# Mutating a nanobody against a cysteine methyltransferase

The target is a cysteine methyltransferase from Thermotogae, or possibly one domain of it.

Target sequence: MGGKSSLYKRIYETVRRVPRGKVATYGQIANIVGCTPRMVGFALAALKADDVPWHRIVNSKGTISLKDSDWGVIQRQMLEDEGIEFNEKKIDLARFGWQGDEY

Starting nanobody (numbered sequentially, not by an antibody scheme): DVQLVESGGGLVQPGGSLRLSCAASESLFSIRVMAWYRQGPGEQRELVAVITSSGITYYADSVKGRFTISRDNAKNMVYLLMSNLRPEDTAVYYCNRRNRDPWGQGTQVTVSS

Structure prediction before any mutation:
């Protein structure tokens, strides 16, 4: 039961639970799923599903990890459209961090 | 799988205009991001424009002020209106969901006198 396909599905399902106006960190998703933050990053880079809110995933500093400047700008704009506030490059995770789905 | 079909390309003189169309096989309401890319001879595909499901747009610096991306969710269409075309805009143009398979065949735009 530990194949890459099964792991990615669990990652995507967890990311789907991050609500509009909130963000989660790669580490937070990884802890829920039982994998590493790097594996979350790989799964999101390989994402084919259209309903997974990949833009709501940020690094532990509350910043956007995408190196591609175009897609990083787009991610920020999508988050701002949802009401997320940036102080320069940083999101206040205490205000905007997702608390997790306890169920 | 979402199938994407590009059309509307052609030969145009510098300063001219074209409207490219992208027909999607599934409802655009479920697709968060649609993009136009282009690929010149011997070059890698490059991002041209993006539109999100909420209507946010983004443009590469080389096309700002000349190109307009739009979407018609009722028709499952994404458009790229290209104005004031230049020879350097010559490329095959593709629509896509953030650089993901499958890619369409694209539509050729040639800007030449």
């Amino acid at each position: 039961m530990g194949g890459k396909s099964s792991l990615y599905k669990r990652i995507y399902e967890t990311v789907r639970r991050v609500p509009r106006g909130k963000v989660a960190t790669y580490g937070q998703i990884a802890n829920i799923v039982g994998c590493t933050p790097r594996m979350v990053g790989f799964a999101l880079a390989a994402l084919k599903a259209d309903d997974v809110p990949w833009h709501r995933i940020v690094n532990s500093k509350g910043t956007i990890s995408l190196k591609d400047s175009d897609w990083g700008v787009i991610q920020r704009q999508m988050l701002e459209d949802e009401g997320i506030e940036f102080n320069e490059k940083k999101i206040d995770l205490a205000r905007f961090g997702w608390q997790g789905d306890e169920y | 799988d979402v199938q994407l079909v590009e059309s509307g390309g052609g030969l145009v003189q510098p300063g001219g205009s074209l409207r490219l169309s992208c027909a999607a096989s599934e409802s655009l309401f479920s697709i968060r991001v649609m993009a136009w890319y282009r690929q010149g001879p011997g070059e890698q595909r490059e991002l041209v424009a993006v539109i999100t499901s909420s209507g946010i747009t983004y443009y590469a610096d080389s096309v700002k002020g000349r190109f307009t991306i739009s979407r018609d969710n009722a028709k499952n269409m994404v458009y790229l209106l290209m104005s004031n075309l230049r020879p350097e805009d010559t490329a095959v143009y593709y629509c896509n969901r953030r650089n993901r398979d499958p890619w369409g065949q694209g539509t050729q735009v040639t800007v030449s006198s």

Every structure and effect described here is a computer prediction rather than a measurement.

## Variant 1: R97T/R98K

Both mutations fall in the nanobody's CDR3 loop, where Arg97 forms a salt bridge with target Asp50 and Arg98 lies against target Trp54 and Trp71. Predicted affinity is far lower, and the starting design remains the current lead. The variant has no reliable binding pose. Threonine cannot form the salt bridge, and lysine lacks the flat guanidinium group that suits aromatic rings, so either loss could be responsible.

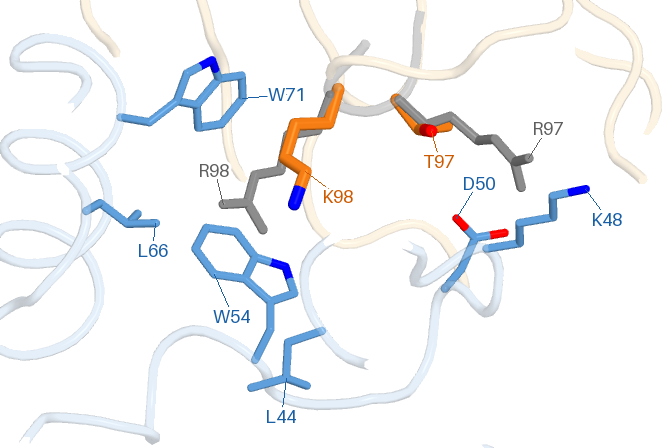
R97T/R98K laid onto the starting pose near target Asp50, Trp54 and Trp71, with old side chains gray, new ones orange and target residues blue. Throughout, dashed lines are the polar contacts of just the one model drawn; a bond that most other predictions lack is treated as absent in the text.

## Variant 2: R32I/T52S

Arg32 in CDR1 touches target Pro53 and sits near the like charge of target Arg56, while Thr52 in CDR2 contacts target Met78. The modelled interface deteriorates sharply, and the pair is dropped. Removing a repulsive charge might be expected to help, but without a dependable pose the contacts cannot explain the result.

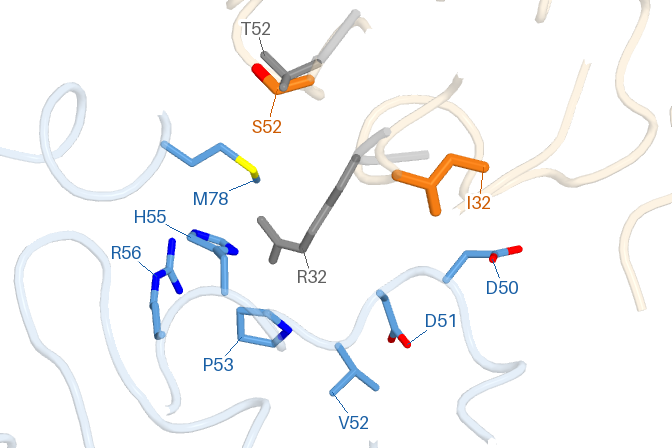
R32I/T52S with target Asp50 to Pro53, Arg56 and Met78.

## Variant 3: Y58W

Tyr58 in CDR2 hydrogen-bonds to target Asp70 and rests against that residue, Val73 and Ile74. Predicted affinity is about the same, so the lead stands. Tryptophan still touches Asp70 and Ile74, but the hydrogen bond and Val73 contact disappear, and the nanobody's framework Leu47 loses touch with Asp70. The larger ring may offset these losses.

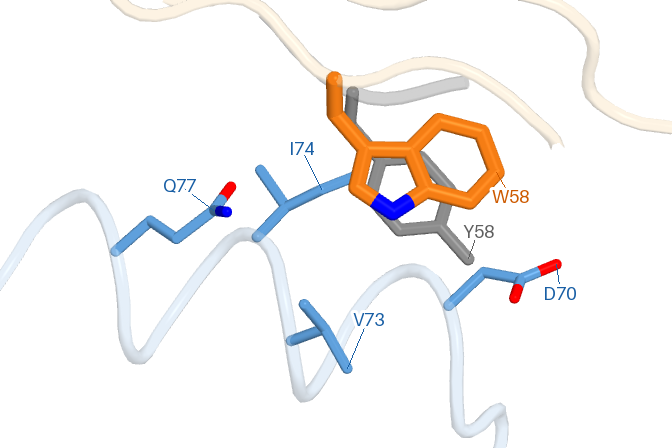
Y58W beside target Asp70, Val73 and Ile74.

## Variant 4: Y58L/R98P

Leucine replaces the ring beside target Asp70, Val73 and Ile74, and proline replaces the arginine against target Trp54 and Trp71. Predicted affinity is much lower, and neither is kept. No trustworthy complex emerges. Both side chains shrink, and proline also constrains the CDR3 backbone, but their effects cannot be separated.

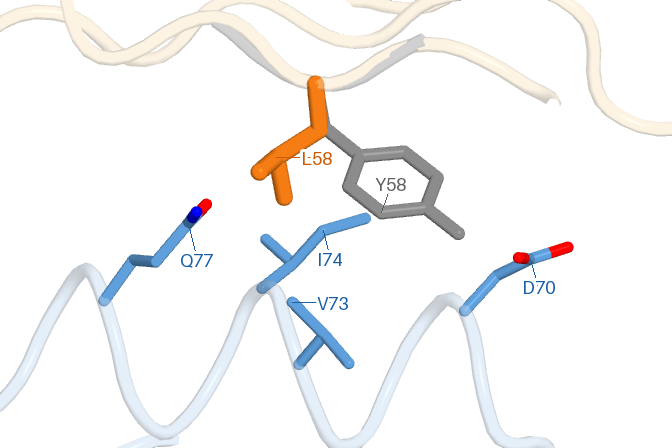
Y58L laid onto the starting pose near target Asp70, Val73 and Ile74.

## Variant 5: T52G/R97Q/R100Y

Thr52 touches target Met78, and Arg97 and Arg100 in CDR3 both form salt bridges with target Asp50. Arg100 also lies along target Lys48 and hydrogen-bonds to the backbone of target Leu47, Lys48 and Ala49. The modelled interface deteriorates severely, leaving the lead unchanged. The nanobody's placement becomes uncertain, plausibly because both positive partners of Asp50 are gone, though glycine may contribute too.

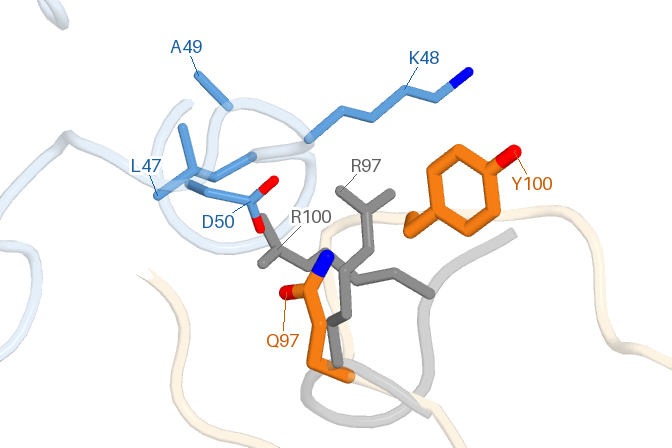
R97Q/R100Y laid onto the starting pose beside target Leu47, Lys48, Ala49 and Asp50.

## Variant 6: V33P

Val33 in CDR1 makes hydrophobic contact with target Trp71 and Met78. This single mutation gives far lower predicted affinity and is discarded. No convincing pose remains. Proline is close to valine in size, so its restricted backbone and missing amide hydrogen may be the problem.

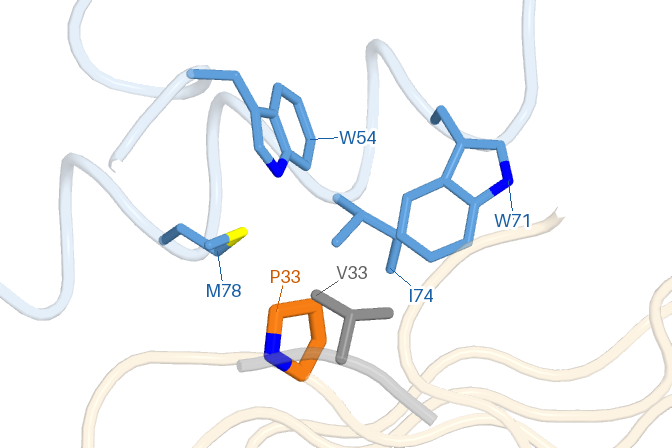
V33P among target Trp54, Trp71, Ile74 and Met78.

## Variant 7: S30K/I56Q/R98F

Ser30 in CDR1 only grazes target Asp50 and Asp51. Ile56 in CDR2 lies against target Gln77, Met78 and Asp81, and Arg98 meets the target's two tryptophans. Predicted affinity is much lower, so the lead holds. The model cannot place this variant with confidence. Whatever lysine might gain near the aspartates could be outweighed by a polar residue at 56 or an uncharged ring at 98.

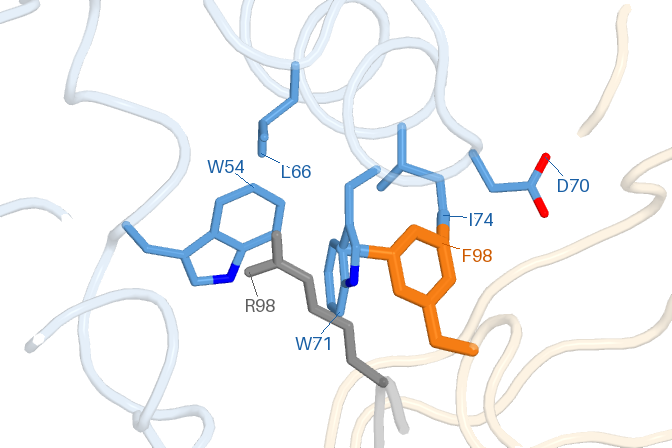
R98F near target Trp54, Leu66 and Trp71.

## Variant 8: V33L/S54K

Val33, against target Trp71 and Met78, gains a carbon, while Ser54 in CDR2, which hydrogen-bonds to target Asp81, becomes lysine. The modelled interface deteriorates greatly, and both are set aside. The pose is unreliable. Leucine may crowd a snug site, or lysine may be too long for serine's place.

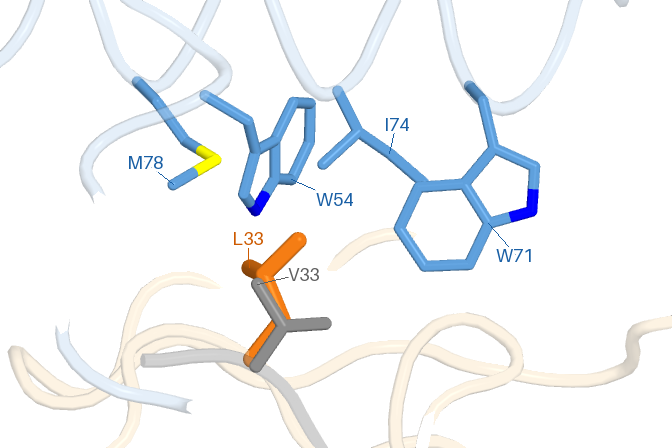
V33L laid onto the starting pose near target Trp71 and Met78.

## Variant 9: S30K/R98Y/R100W

Lysine replaces Ser30 at the edge of target Asp50 and Asp51. Aromatics replace Arg98, beside target Trp54 and Trp71, and Arg100, which holds target Asp50 and the nearby backbone. Predicted affinity is far lower, and nothing is carried forward. No stable placement is found. Tryptophan cannot reproduce the salt bridge and multiple hydrogen bonds of Arg100, although that is only one possible cause.

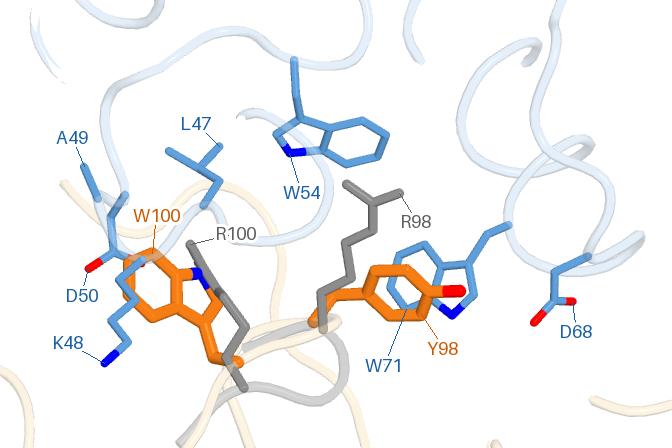
R98Y/R100W laid onto the starting pose near target Lys48, Asp50, Trp54 and Trp71.

## Variant 10: R98M

Arg98 alone changes, putting a long, uncharged side chain where it met target Trp54 and Trp71. The modelled interface deteriorates sharply, so arginine stays. With no credible pose left, length and flexibility appear insufficient here. The tryptophans probably favor the guanidinium group, which can stack on aromatic rings through cation–π interactions.

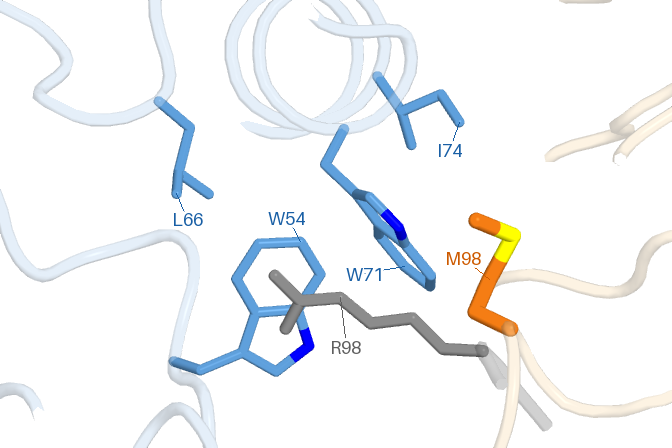
R98M beside target Trp54 and Trp71.

## Variant 11: R32M/R98V/R100Q

Three arginines are replaced: Arg32 by target Pro53, Arg98 by target Trp54 and Trp71, and Arg100 by target Lys48 and Asp50. Predicted affinity is much lower, and the starting design still leads. The pose is again uncertain. Losing Arg98 could be enough, as variant 10 suggests, so little can be learned about the other two.

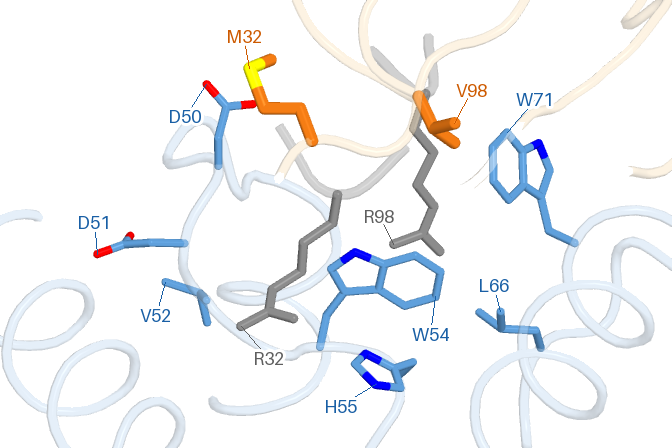
R32M/R98V laid onto the starting pose near target Asp50, Val52, Trp54 and Trp71.

## Variant 12: R32I/S54G/D101E

Arg32 touches target Pro53 near target Arg56, Ser54 hydrogen-bonds to target Asp81, and Asp101 in CDR3 makes no steady contact. Predicted affinity is higher, and this variant becomes the current lead.

Ile32 nestles against target Asp51, Val52 and Pro53, and its backbone hydrogen-bonds to that of target Asp50. Gly54 only brushes Asp81, Glu101 makes no lasting contact, and Arg100 loses its bond to the backbone of target Leu47. A closer fit with less repulsion at 32 is a plausible explanation, but R32I was also in variant 2, so any benefit seems to depend on the accompanying mutations.

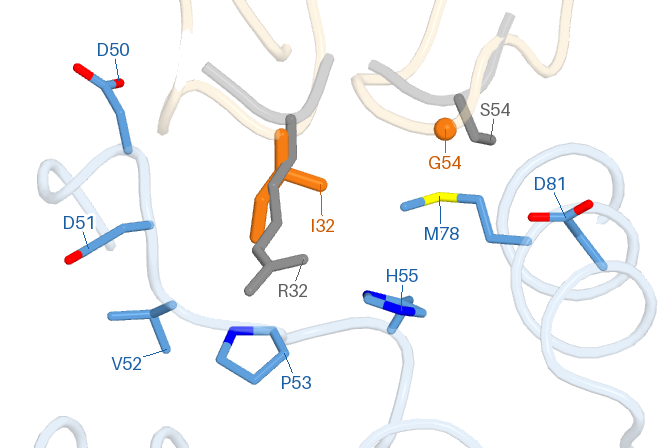
R32I/S54G with target Asp50 to Pro53 and Asp81.

## Variant 13: I56E

In the current lead, Ile56 rests against target Gln77 and Asp81. With glutamate there, the modelled interface deteriorates, and the mutation is not kept.

Glu56 brings a negative charge close to Asp81, and repulsion probably shifts the nanobody. Its Tyr58 loses target Asp70, hydrogen bond included, and Val73. Its Ala35 and Tyr37 now reach target Trp71, and its Leu47 reaches target Ile74, but these gains apparently do not compensate.

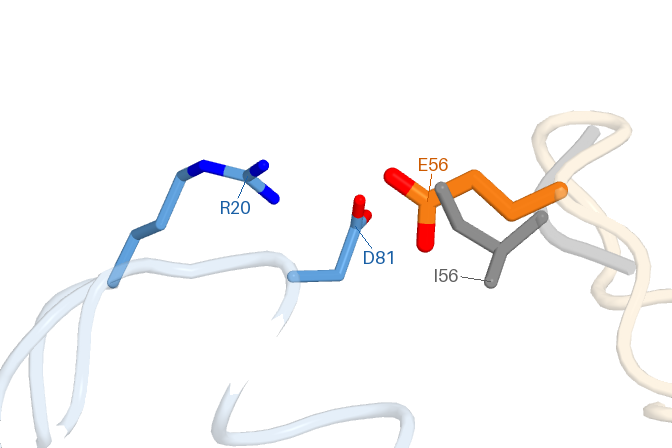
I56E near target Arg20 and Asp81, with the previous binder laid onto the new pose.

## Variant 14: T52S

Thr52, which touches target Met78, loses a methyl group. Predicted affinity is essentially unchanged, and the lead keeps threonine. Serine maintains the contact, so the methyl seems dispensable in this background. That leaves the large drop in variant 2, which paired T52S with R32I, unexplained.

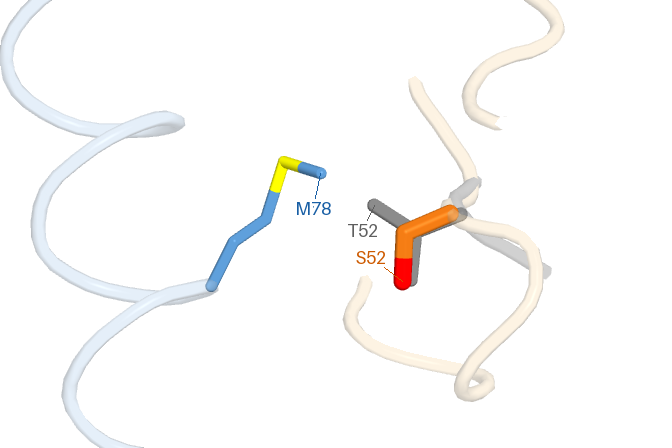
T52S beside target Met78.

## Variant 15: S30N/T52Y/R98W

Ser30 skims target Asp50 and Asp51, Thr52 meets target Met78, and Arg98 lies against target Trp54 and Trp71. The modelled interface deteriorates severely, and the lead is retained. No dependable pose results. Two bulky rings may overcrowd the interface, and the loss of Arg98 is again a likely contributor.

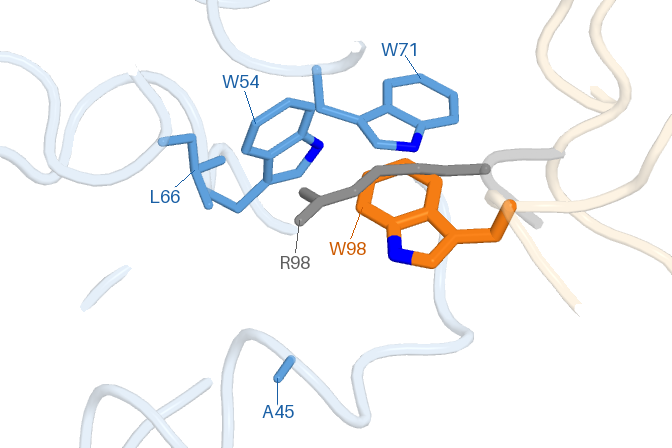
R98W near target Trp54, Leu66 and Trp71.

## Variant 16: G54S/Y58F/R98S

Gly54, just within reach of target Asp81, reverts to serine. Tyr58 loses the hydroxyl that bonds to target Asp70, and Arg98, against the target tryptophans, is shortened. Predicted affinity is far lower, so all three are dropped.

Ser54 regains its hydrogen bond to Asp81, and Phe58 keeps contact with target Asp70, Val73 and Ile74 without the hydrogen bond. Nanobody Leu47 loses Asp70, while Ser98 leaves Trp54 and hardly reaches Trp71. The space vacated at 98 is the likeliest cause, though it is not isolated.

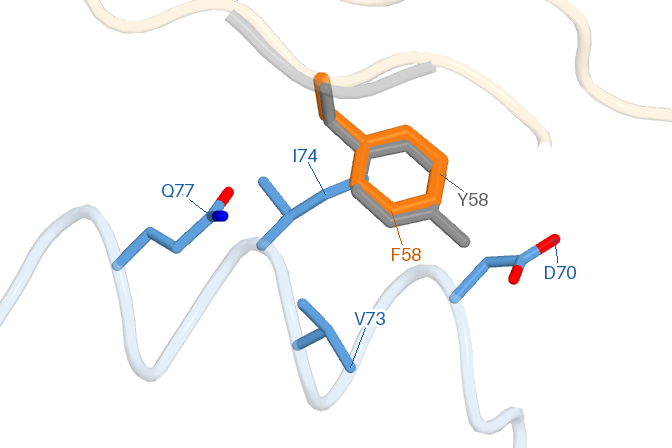
Y58F beside target Asp70, Val73 and Ile74.

## Variant 17: F29S/Y58W

Phe29 in CDR1 has no steady target contact, whereas Tyr58 hydrogen-bonds to target Asp70 and also touches target Val73 and Ile74. The modelled interface improves, making this the current lead.

Ser29 likewise makes no steady contact. Trp58 lies against Asp70 and Ile74, while the hydrogen bond, the Val73 contact and nanobody Leu47's contact with Asp70 are lost. These same changes were neutral in variant 3, so the contacts do not explain the gain. F29S may reshape CDR1, or tryptophan may suit this background better.

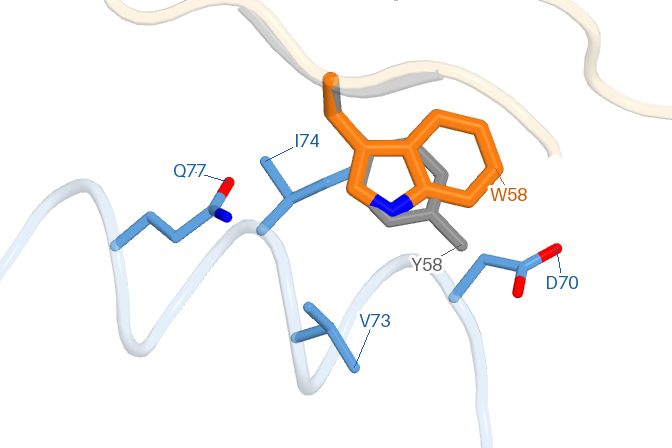
Y58W beside target Asp70, Val73 and Ile74.

## Variant 18: I56V

Ile56, now touching only target Asp81, is shortened by one carbon. Predicted affinity is higher, and the variant takes over as the current lead. Val56 contacts both Gln77 and Asp81 on the target. The smaller side chain probably settles more closely against this helix while avoiding the repulsion that glutamate brought.

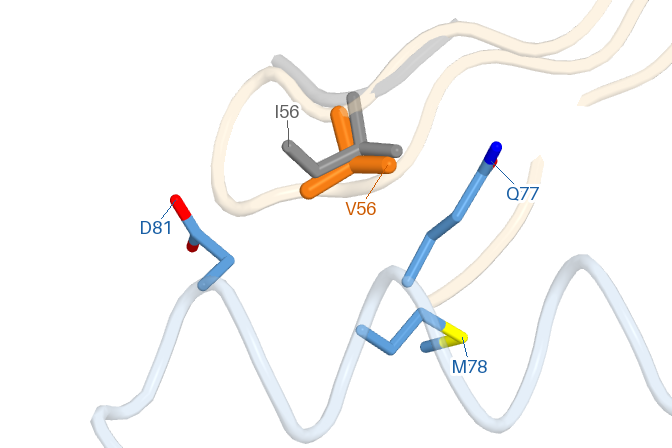
I56V near target Gln77, Met78 and Asp81.

## Variant 19: T57K

Thr57 in CDR2 makes only glancing contact with target Gln77. The modelled interface holds steady, and the lead keeps threonine. Lysine's contact with Gln77 is just as faint, suggesting that this side chain contributes little.

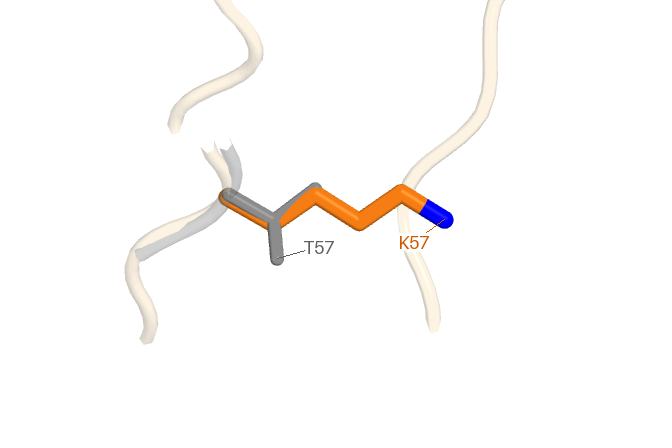
T57K, with no target residue close enough to be drawn.

## The final design

The best design is variant 18, carrying F29S/R32I/S54G/I56V/Y58W/D101E. Its predicted affinity is far higher than that of the starting nanobody, and its interface is modelled with confidence.

Final sequence: DVQLVESGGGLVQPGGSLRLSCAASESLSSIIVMAWYRQGPGEQRELVAVITSGGVTWYADSVKGRFTISRDNAKNMVYLLMSNLRPEDTAVYYCNRRNREPWGQGTQVTVSS

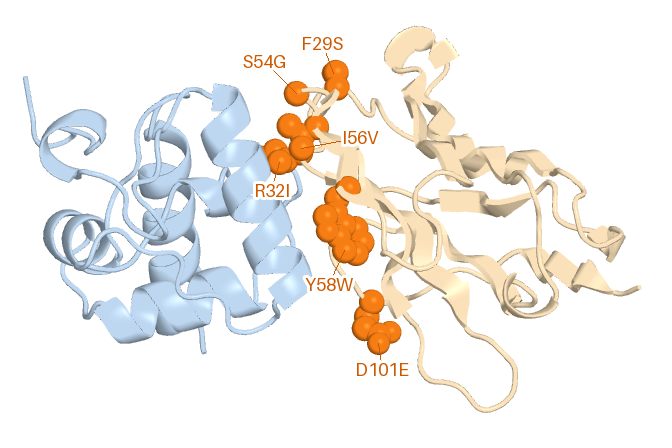
The final complex, with the target pale blue, the nanobody pale orange and side chains that differ from the start as orange spheres.

## What the predictions favor

At the target loop around Asp50, the predictions favor positive charge and a close fit. Nanobody Arg97 and Arg100 form salt bridges with Asp50, Ile31 touches it, and Ile32 lies along Asp51 to Pro53. These positions were never mutated singly, so their individual importance is inferred.

Against target Trp54 and Trp71, the preference is for arginine at nanobody position 98. Every variant replacing it has far lower predicted affinity, including the one with methionine as its only mutation.

The target helix running from Asp70 to Asp81 suits mostly compact, uncharged side chains. On the nanobody these are Val33, Leu47 and Val50 around Trp71, threonine or serine at 52 against Met78, and valine at 56 against Gln77 and Asp81. A large aromatic at 58 covers target Asp70 and Ile74, and the hydrogen bonds from Tyr58 and Ser54 both appear dispensable.

The predictions argue against replacing Arg98, placing proline at 33, or putting a negative charge at 56 beside target Asp81. Less certainly, they also disfavor removing the arginines that pair with target Asp50.